Designing a nanobody against a Chitinophagaceae peptidase domain protein

The surface we looked at was a patch of short strands and their neighboring loops, with hydrophobic side chains lying among charged ones. It belonged to a Peptidase S24/S26A/S26B/S26C domain-containing protein from a Chitinophagaceae bacterium, and the binder covering it was a 120-residue nanobody.

The target sequence: MLINLAFKMPAMNQISEIAHTVNRELATGNSSTRLLKMNGSSMVADGIKDGDILIVEENFKEVNGKIILARLEGMLLVRRMELQGRRMRLLSGGNYFAPLEVDPYADFKILGIVQFVMHPL

The starting nanobody: EVQLVESGGGLVQAGGSLRLSCAASGFTVSRAFTYWYRQAPGKEREWVAAIYSSGRTYYADSVKGRFTISRDNSKNTVYLQMNSLKPEDTAVYYCNVIYSEGGGPAIDYWGQGTQVTVSS

A model of the two together, with the target as the first chain:
């Protein structure tokens, strides 16, 4: 079971209700899709703005080059995955941000792939 | 409110040493990823060193063996010890923090920068 639940979000009951409703409508009996509210602007160059709703697929195979939801050493991150030889890095969408290195021994788990972005009006 | 205040910059002769400090408030540095970046005049801002919440450290190739990033949790401060300084290390040095608030994805915060000038 993936630990990609939004349990620890402020206003948990409100976010939980929205997530369950949209998951039911989008997945139709499928529990592999989850919703997450985006914080900050680290992925703006990839079209993801603060406050956007991300549709995350938990049943994934290919991750290289994809925007992923991951936990790295306790930090929840939305980044683009880069696999280059044996080197694994998590990329921000801005030129200012250093790649996040992922050592082989790091506490790292990919929780899913961001497939769609909903921009609230 | 998250705040980052860099200090410790100055003028130093080539071969000398400086220690930069990034004093943080509004969050606990042991729960964040902290980066040092630098920007020389007319150049793009570049990454120098990082310390993750676990204490793991990473360095740009240009500074490996000369620079050491460290953390003092009791002072909520991250340091960059710069030894064997070269004129090409001349830059404004910035502290950058990645930190998650409220259980959501992490956000980046930046300090104002501190000038380091290395004379030949």
């Amino acid at each position: 079971m993936l630990i990609n639940l939004a349990f620890k979000m402020p206003a948990m009951n409100q976010i939980s209700e929205i997530a369950h409703t949209v998951n039911r409508e989008l997945a139709t009996g499928n529990s592999s899709t989850r919703l997450l509210k985006m914080n900050g602007s680290s992925m703006v160059a990839d079209g993801i703005k603060d406050g956007d709703i991300l549709i995350v697929e938990e049943n994934f195979k290919e991750v290289n080059g994809k925007i992923i939801l991951a936990r790295l050493e306790g930090m929840l991150l939305v980044r683009r995955m880069e696999l280059q030889g044996r080197r694994m890095r998590l990329l921000s969408g801005g030129n200012y941000f250093a790649p996040l290195e992922v050592d082989p021994y790091a506490d790292f788990k990919i929780l899913g792939i961001v497939q769609f972005v909903m921009h609230p009006l | 409110e998250v705040q980052l205040v860099e200090s410790g910059g100055g003028l130093v002769q080539a071969g000398g040493s400086l220690r930069l400090s990034c004093a943080a408030s509004g969050f606990t540095v042991s729960r964040a990823f902290t980066y040092w970046y630098r920007q020389a005049p007319g150049k793009e801002r570049e990454w120098v060193a990082a310390i993750y919440s676990s204490g793991r450290t990473y360095y740009a190739d240009s500074v490996k063996g000369r620079f050491t990033i460290s953390r003092d949790n009791s002072k909520n401060t991250v340091y960059l010890q710069m030894n064997s300084l070269k004129p090409e290390d001349t830059a404004v040095y910035y502290c950058n923090v990645i930190y998650s608030e409220g259980g959501g994805p992490a956000i980046d915060y930046w300090g104002q920068g501190t000038q380091v000038t290395v004379s030949s």

Every structure and every change in binding here came from a computational prediction, and none was measured. Residues were numbered sequentially along each chain, without an antibody numbering scheme. Each candidate was built on, and compared with, the best design up to that point, the parent sequence.

1. We began with E101Y and P105E in the binder's CDR3. Glu101 had no steady contact, while Pro105 rested against target Leu36, Asn39 and Val78. Predicted affinity for the target worsened, and the parent stayed. Tyr101 found no steady partner either. Glu105 still hydrogen-bonded to Asn39 but left Leu36 and Val78, and binder Ala106 lost its backbone bond to target Leu76. Removing the proline may have loosened the loop, though neither mutation was tested alone.

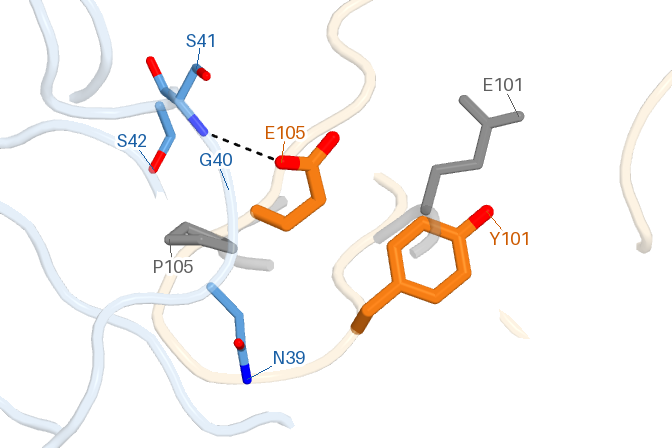
P105E and E101Y near target Asn39 and Gly40, with the old binder laid onto the new pose; old side chains are gray, new ones orange and target residues blue. Here and below, any dashes link polar atoms that lie close in one sampled model; the description keeps to bonds found in a majority of the models.

2. Next came Y52R in CDR2 and I98L in CDR3. Tyr52 lay against target Glu73 and bonded to the backbone of target Glu101, while Ile98 only grazed the surface around Met75 and Leu77. This variant showed improved binding in the model and became the parent sequence. Arg52 kept the tyrosine's contacts and added salt bridges to target Glu73 and Asp103, while Leu98 settled against Leu77. A positive charge among acidic residues was a plausible benefit, but the credit belonged to the pair.

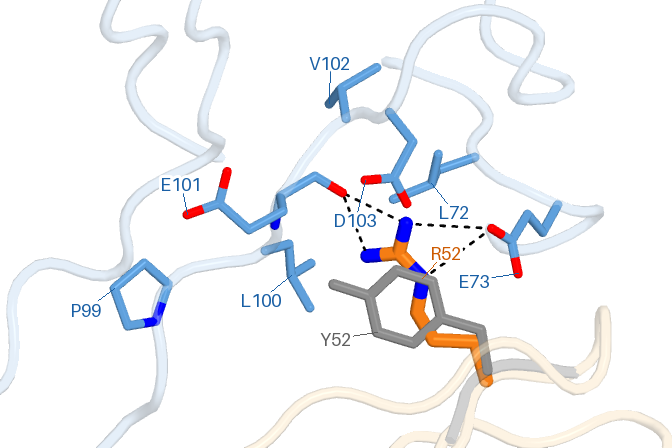
Y52R beside target Glu73, Glu101 and Asp103.

3. The third candidate carried only I107R, at a CDR3 position that leaned on target Asn39 and Gly40. The mutation seemed to enhance predicted affinity and was carried forward. Arg107 preserved that packing and formed a salt bridge with target Asp50. Its long aliphatic stem apparently did the isoleucine's job while the charged tip reached a new partner.

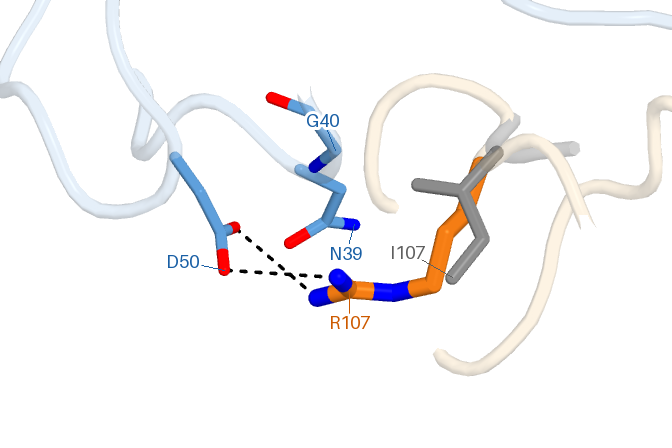
I107R with target Asn39, Gly40 and Asp50.

4. R52L replaced the CDR2 arginine that bridged target Glu73 and Asp103 and bonded to the Glu101 backbone. Computed affinity fell sharply, so Arg52 remained. Leucine merely brushed Glu73, and binder Tyr58 also lost its hydrogen bond to Asp103. With neither charge nor a side-chain hydrogen-bond donor, leucine probably had little to offer this acidic patch.

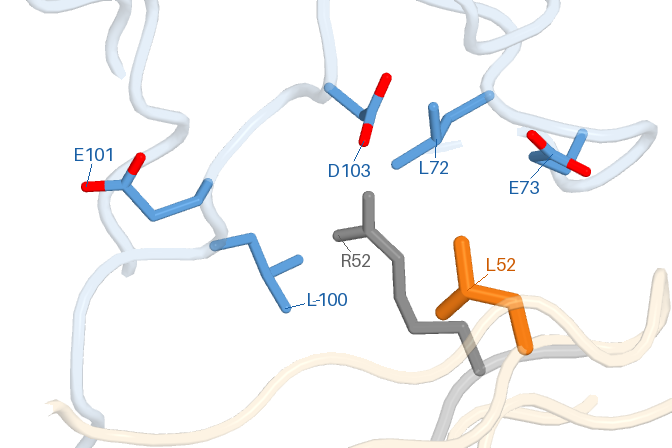
R52L among target Leu72, Glu73, Glu101 and Asp103.

5. Y58F removed the hydroxyl from a CDR2 tyrosine that packed against target Glu101 and hydrogen-bonded to Asp103. The variant showed reduced predicted binding and was set aside. Phe58 made only a glancing contact with Asp103, and several framework contacts with target Tyr96 and Pro99 disappeared. The hydroxyl likely helped hold the ring in place.

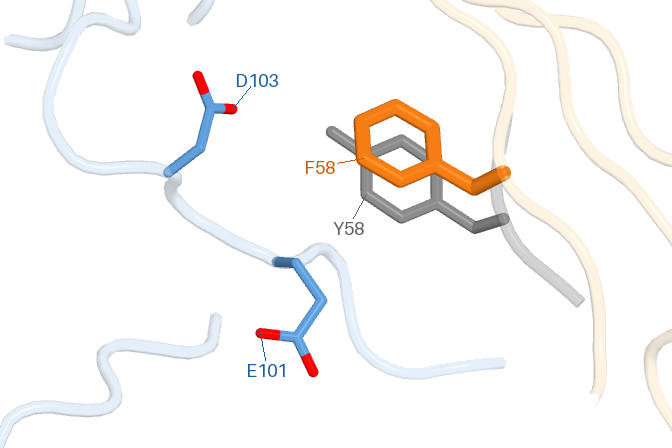
Y58F next to target Glu101 and Asp103.

6. This candidate combined R52H with Y99L, S100W and P105H in CDR3. In the parent, Arg52 engaged the acidic patch, Tyr99 skimmed target Met75, Ser100 bonded to the Leu76 backbone, and Pro105 touched Leu36, Asn39 and Val78. The set seemed to diminish predicted affinity severely and was dropped. The model could not place the binder with confidence, leaving no new contacts to interpret. Losing Arg52 was one suspect, given the fourth candidate.

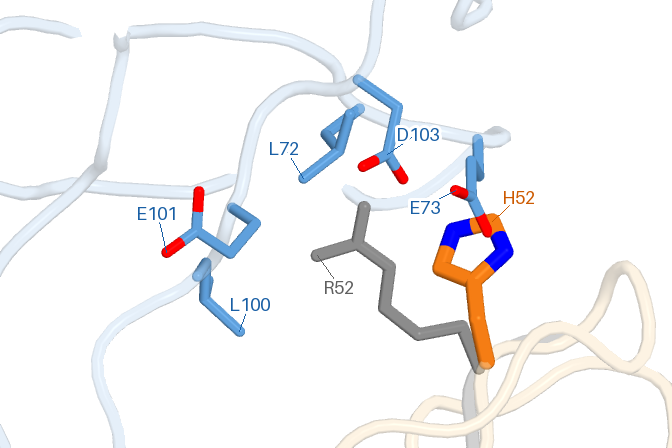
R52H near target Glu73 and Asp103, with the variant laid onto the earlier design's pose.

7. Then came Y35V, S53T, L98I and S100E, spanning all three CDRs. Tyr35 covered target Ala98 and Leu100, and binder Leu98 met Leu77. Ser53 and Ser100 bonded to the backbones of target Glu73 and Leu76, respectively. Modelled affinity improved, and all four mutations entered the parent sequence. Glu100 kept the Leu76 bond, packed against that residue and gained a salt bridge to target Arg71. Thr53 retained its bond, the restored Ile98 sat against Met75, and Val35 hardly reached Ala98. Binder Pro105 picked up Met38 and Leu77, while Arg52 gained Leu72 but gave up its Asp103 bridge. The new charge pair may have contributed, although the mutations were not separated.

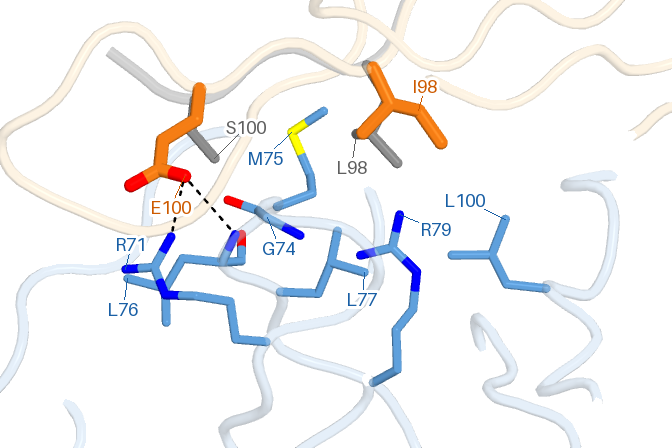
S100E and L98I with target Arg71, Met75, Leu76 and Leu77.

8. S54T and D108F altered two polar positions. CDR2 Ser54 hydrogen-bonded to target Glu73, and CDR3 Asp108 formed a salt bridge with target Arg79. This variant showed greatly reduced binding in the prediction, and the parent stood. No reliable complex emerged. Phenylalanine could not have replaced the charge pair, but the threonine's extra methyl group might also have interfered.

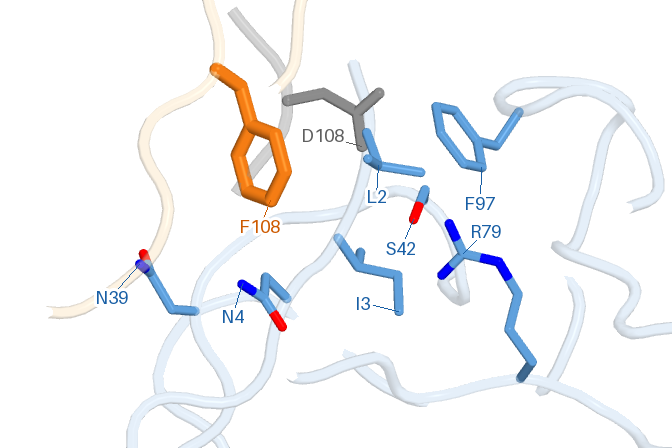
D108F in the vicinity of target Ser42, Arg79 and Phe97.

9. Y99W, G102L, A106V and R107Y all fell in CDR3. Tyr99 and Gly102 lightly touched target Met75 and Asn39, respectively; Ala106 packed against Met75 and paired backbones with Leu76; Arg107 bridged to Asp50. Together the mutations seemed to cut predicted affinity steeply, and none was kept. The binding pose became uncertain. Added bulk and the loss of the arginine's charge were both possible causes.

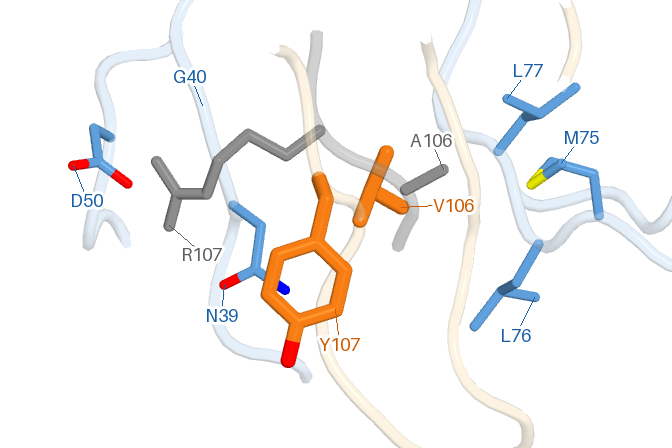
A106V and R107Y near target Asp50, Met75 and Leu76, with the variant laid onto the earlier design's pose.

10. The next candidate carried A32P, R52Y, Y58F and G104P. CDR1 Ala32 and CDR3 Gly104 sat at the fringe, near target Met75 and Leu76 respectively, while Arg52 and Tyr58 made polar contacts with Glu73, Glu101 and Asp103. Expected affinity worsened, leaving the parent unchanged. Pro32 had no steady contact, and Pro104 met Leu76. Tyr52 packed against Leu72 and Glu73, and Phe58 against target Val102, Asp103 and Pro104, but both positions lost their polar bonds. As in the fourth and fifth candidates, packing appeared to be a poor substitute here.

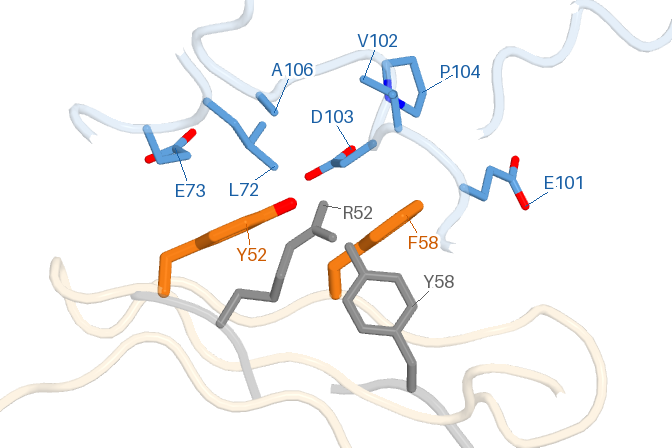
R52Y and Y58F with target Leu72, Glu73 and Glu101 through Pro104.

11. E100L changed only the CDR3 glutamate that paired with target Arg71 and both bonded to and packed against Leu76. The variant showed weaker computed binding, so Glu100 stayed. Leucine just skirted Gly74, Met75 and Leu76, with no salt bridge or hydrogen bond. Despite its hydrophobic neighbors, this position apparently preferred a polar side chain.

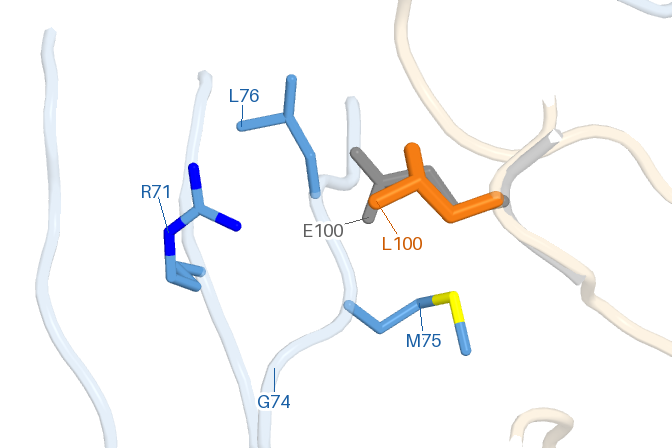
E100L beside target Arg71, Gly74, Met75 and Leu76.

12. R31Y, T53N, E100I and G104D came together. CDR1 Arg31 grazed target Met75, Thr53 bonded to the Glu73 backbone, Glu100 engaged Arg71 and Leu76, and Gly104 lay loosely by Leu36, Lys37, Asn39 and Leu76. The combination seemed to diminish modelled affinity greatly and was discarded. It yielded no trustworthy pose. Isoleucine would have forfeited the Arg71 bridge as leucine had, but the larger drop suggested further trouble.

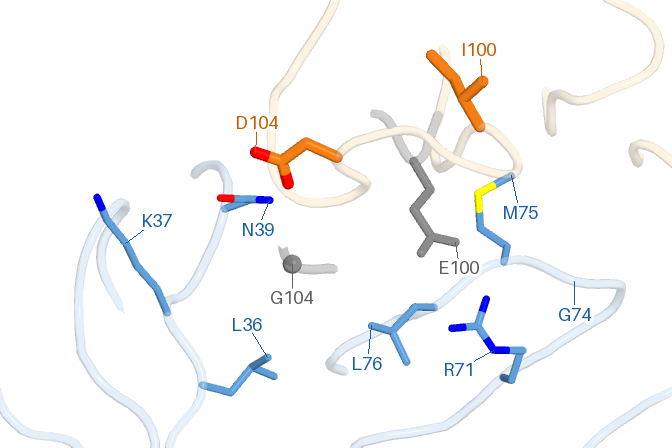
E100I and G104D near target Lys37, Arg71 and Leu76, with the variant laid onto the earlier design's pose.

13. We then saw F33D, A106T, R107G and D108S. CDR1 Phe33 nestled among target Leu72, Glu73, Met75 and Leu100. Ala106 lay along Met75 and Leu76, while Arg107 and Asp108 paired with target Asp50 and Arg79. Predicted affinity worsened drastically, and the parent was retained. The model settled on no dependable arrangement. An aspartate among hydrophobic residues and beside Glu73 was probably unfavorable, as was removing the CDR3 charges, but their shares were unknown.

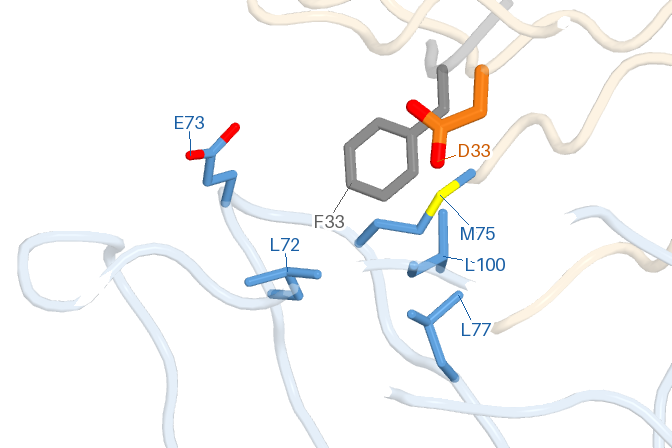
F33D among target Leu72, Glu73, Met75 and Leu100.

14. T53Y, Y58S, G103S and D108W involved CDR2 and CDR3. Thr53 bonded to target Glu73, Tyr58 engaged target Glu101 and Asp103, Gly103 brushed Asn39, and Asp108 paired with Arg79. This variant showed far weaker predicted binding and was not pursued. Its placement was too uncertain to read contacts from. Losing the Tyr58 ring or the Asp108 charge could have mattered, as could crowding at position 53.

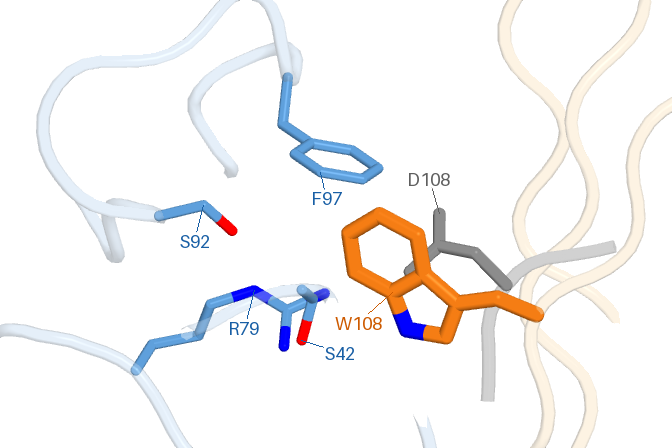
D108W near target Arg79 and Phe97, with the variant laid onto the earlier design's pose.

15. R56K exchanged a CDR2 arginine that rested against target Asp103 and formed a salt bridge with it. The mutation seemed to leave predicted affinity essentially intact, and the parent kept Arg56. Lysine reproduced both interactions, suggesting that either long, positive side chain could serve.

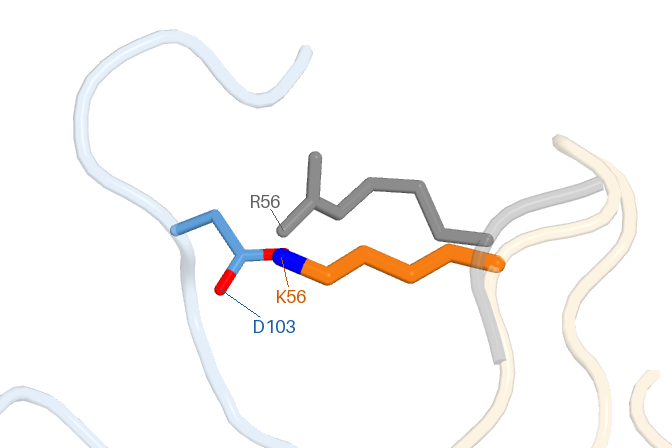
R56K with target Asp103.

The best design overall was the seventh candidate. It differed from the start by Y35V, Y52R, S53T, S100E and I107R, position 98 having returned to isoleucine. Its interface was modelled with confidence, and its predicted binding was far better than the starting nanobody's.

The final sequence: EVQLVESGGGLVQAGGSLRLSCAASGFTVSRAFTVWYRQAPGKEREWVAAIRTSGRTYYADSVKGRFTISRDNSKNTVYLQMNSLKPEDTAVYYCNVIYEEGGGPARDYWGQGTQVTVSS

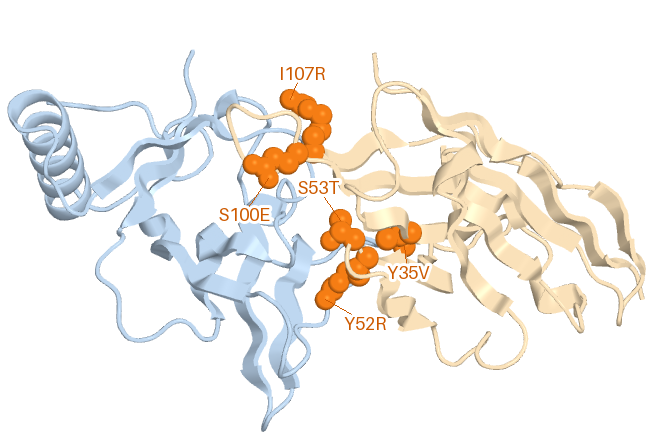
The whole final complex, with the target pale blue, the binder pale orange and side chains that differ from the start as orange spheres.

So what did this target want? The predictions favored matched charges around a hydrophobic center. Facing target Glu73, Glu101 and Asp103, they favored binder Arg52, a tyrosine with its hydroxyl at 58, and arginine or lysine at 56, with small hydroxyl-bearing residues at 53 and 54 supplying hydrogen bonds. In CDR3 they favored Glu100 opposite target Arg71 and Arg107 opposite Asp50. Asp108 opposite Arg79 also looked worth keeping, though it was never changed alone.

The modelled center relied on binder Phe33 and Ile98 against target Met75, with Pro105 and Ala106 along the strand carrying Leu76. Framework Tyr37, Arg45 and Trp47, which were never varied, covered target Tyr96 through Pro99. The predictions argued against trading the polar side chains at 52, 58 and 100 for nonpolar ones and, less directly, against replacing Phe33 or Pro105 with charged residues or adding several bulky side chains to CDR3 at once.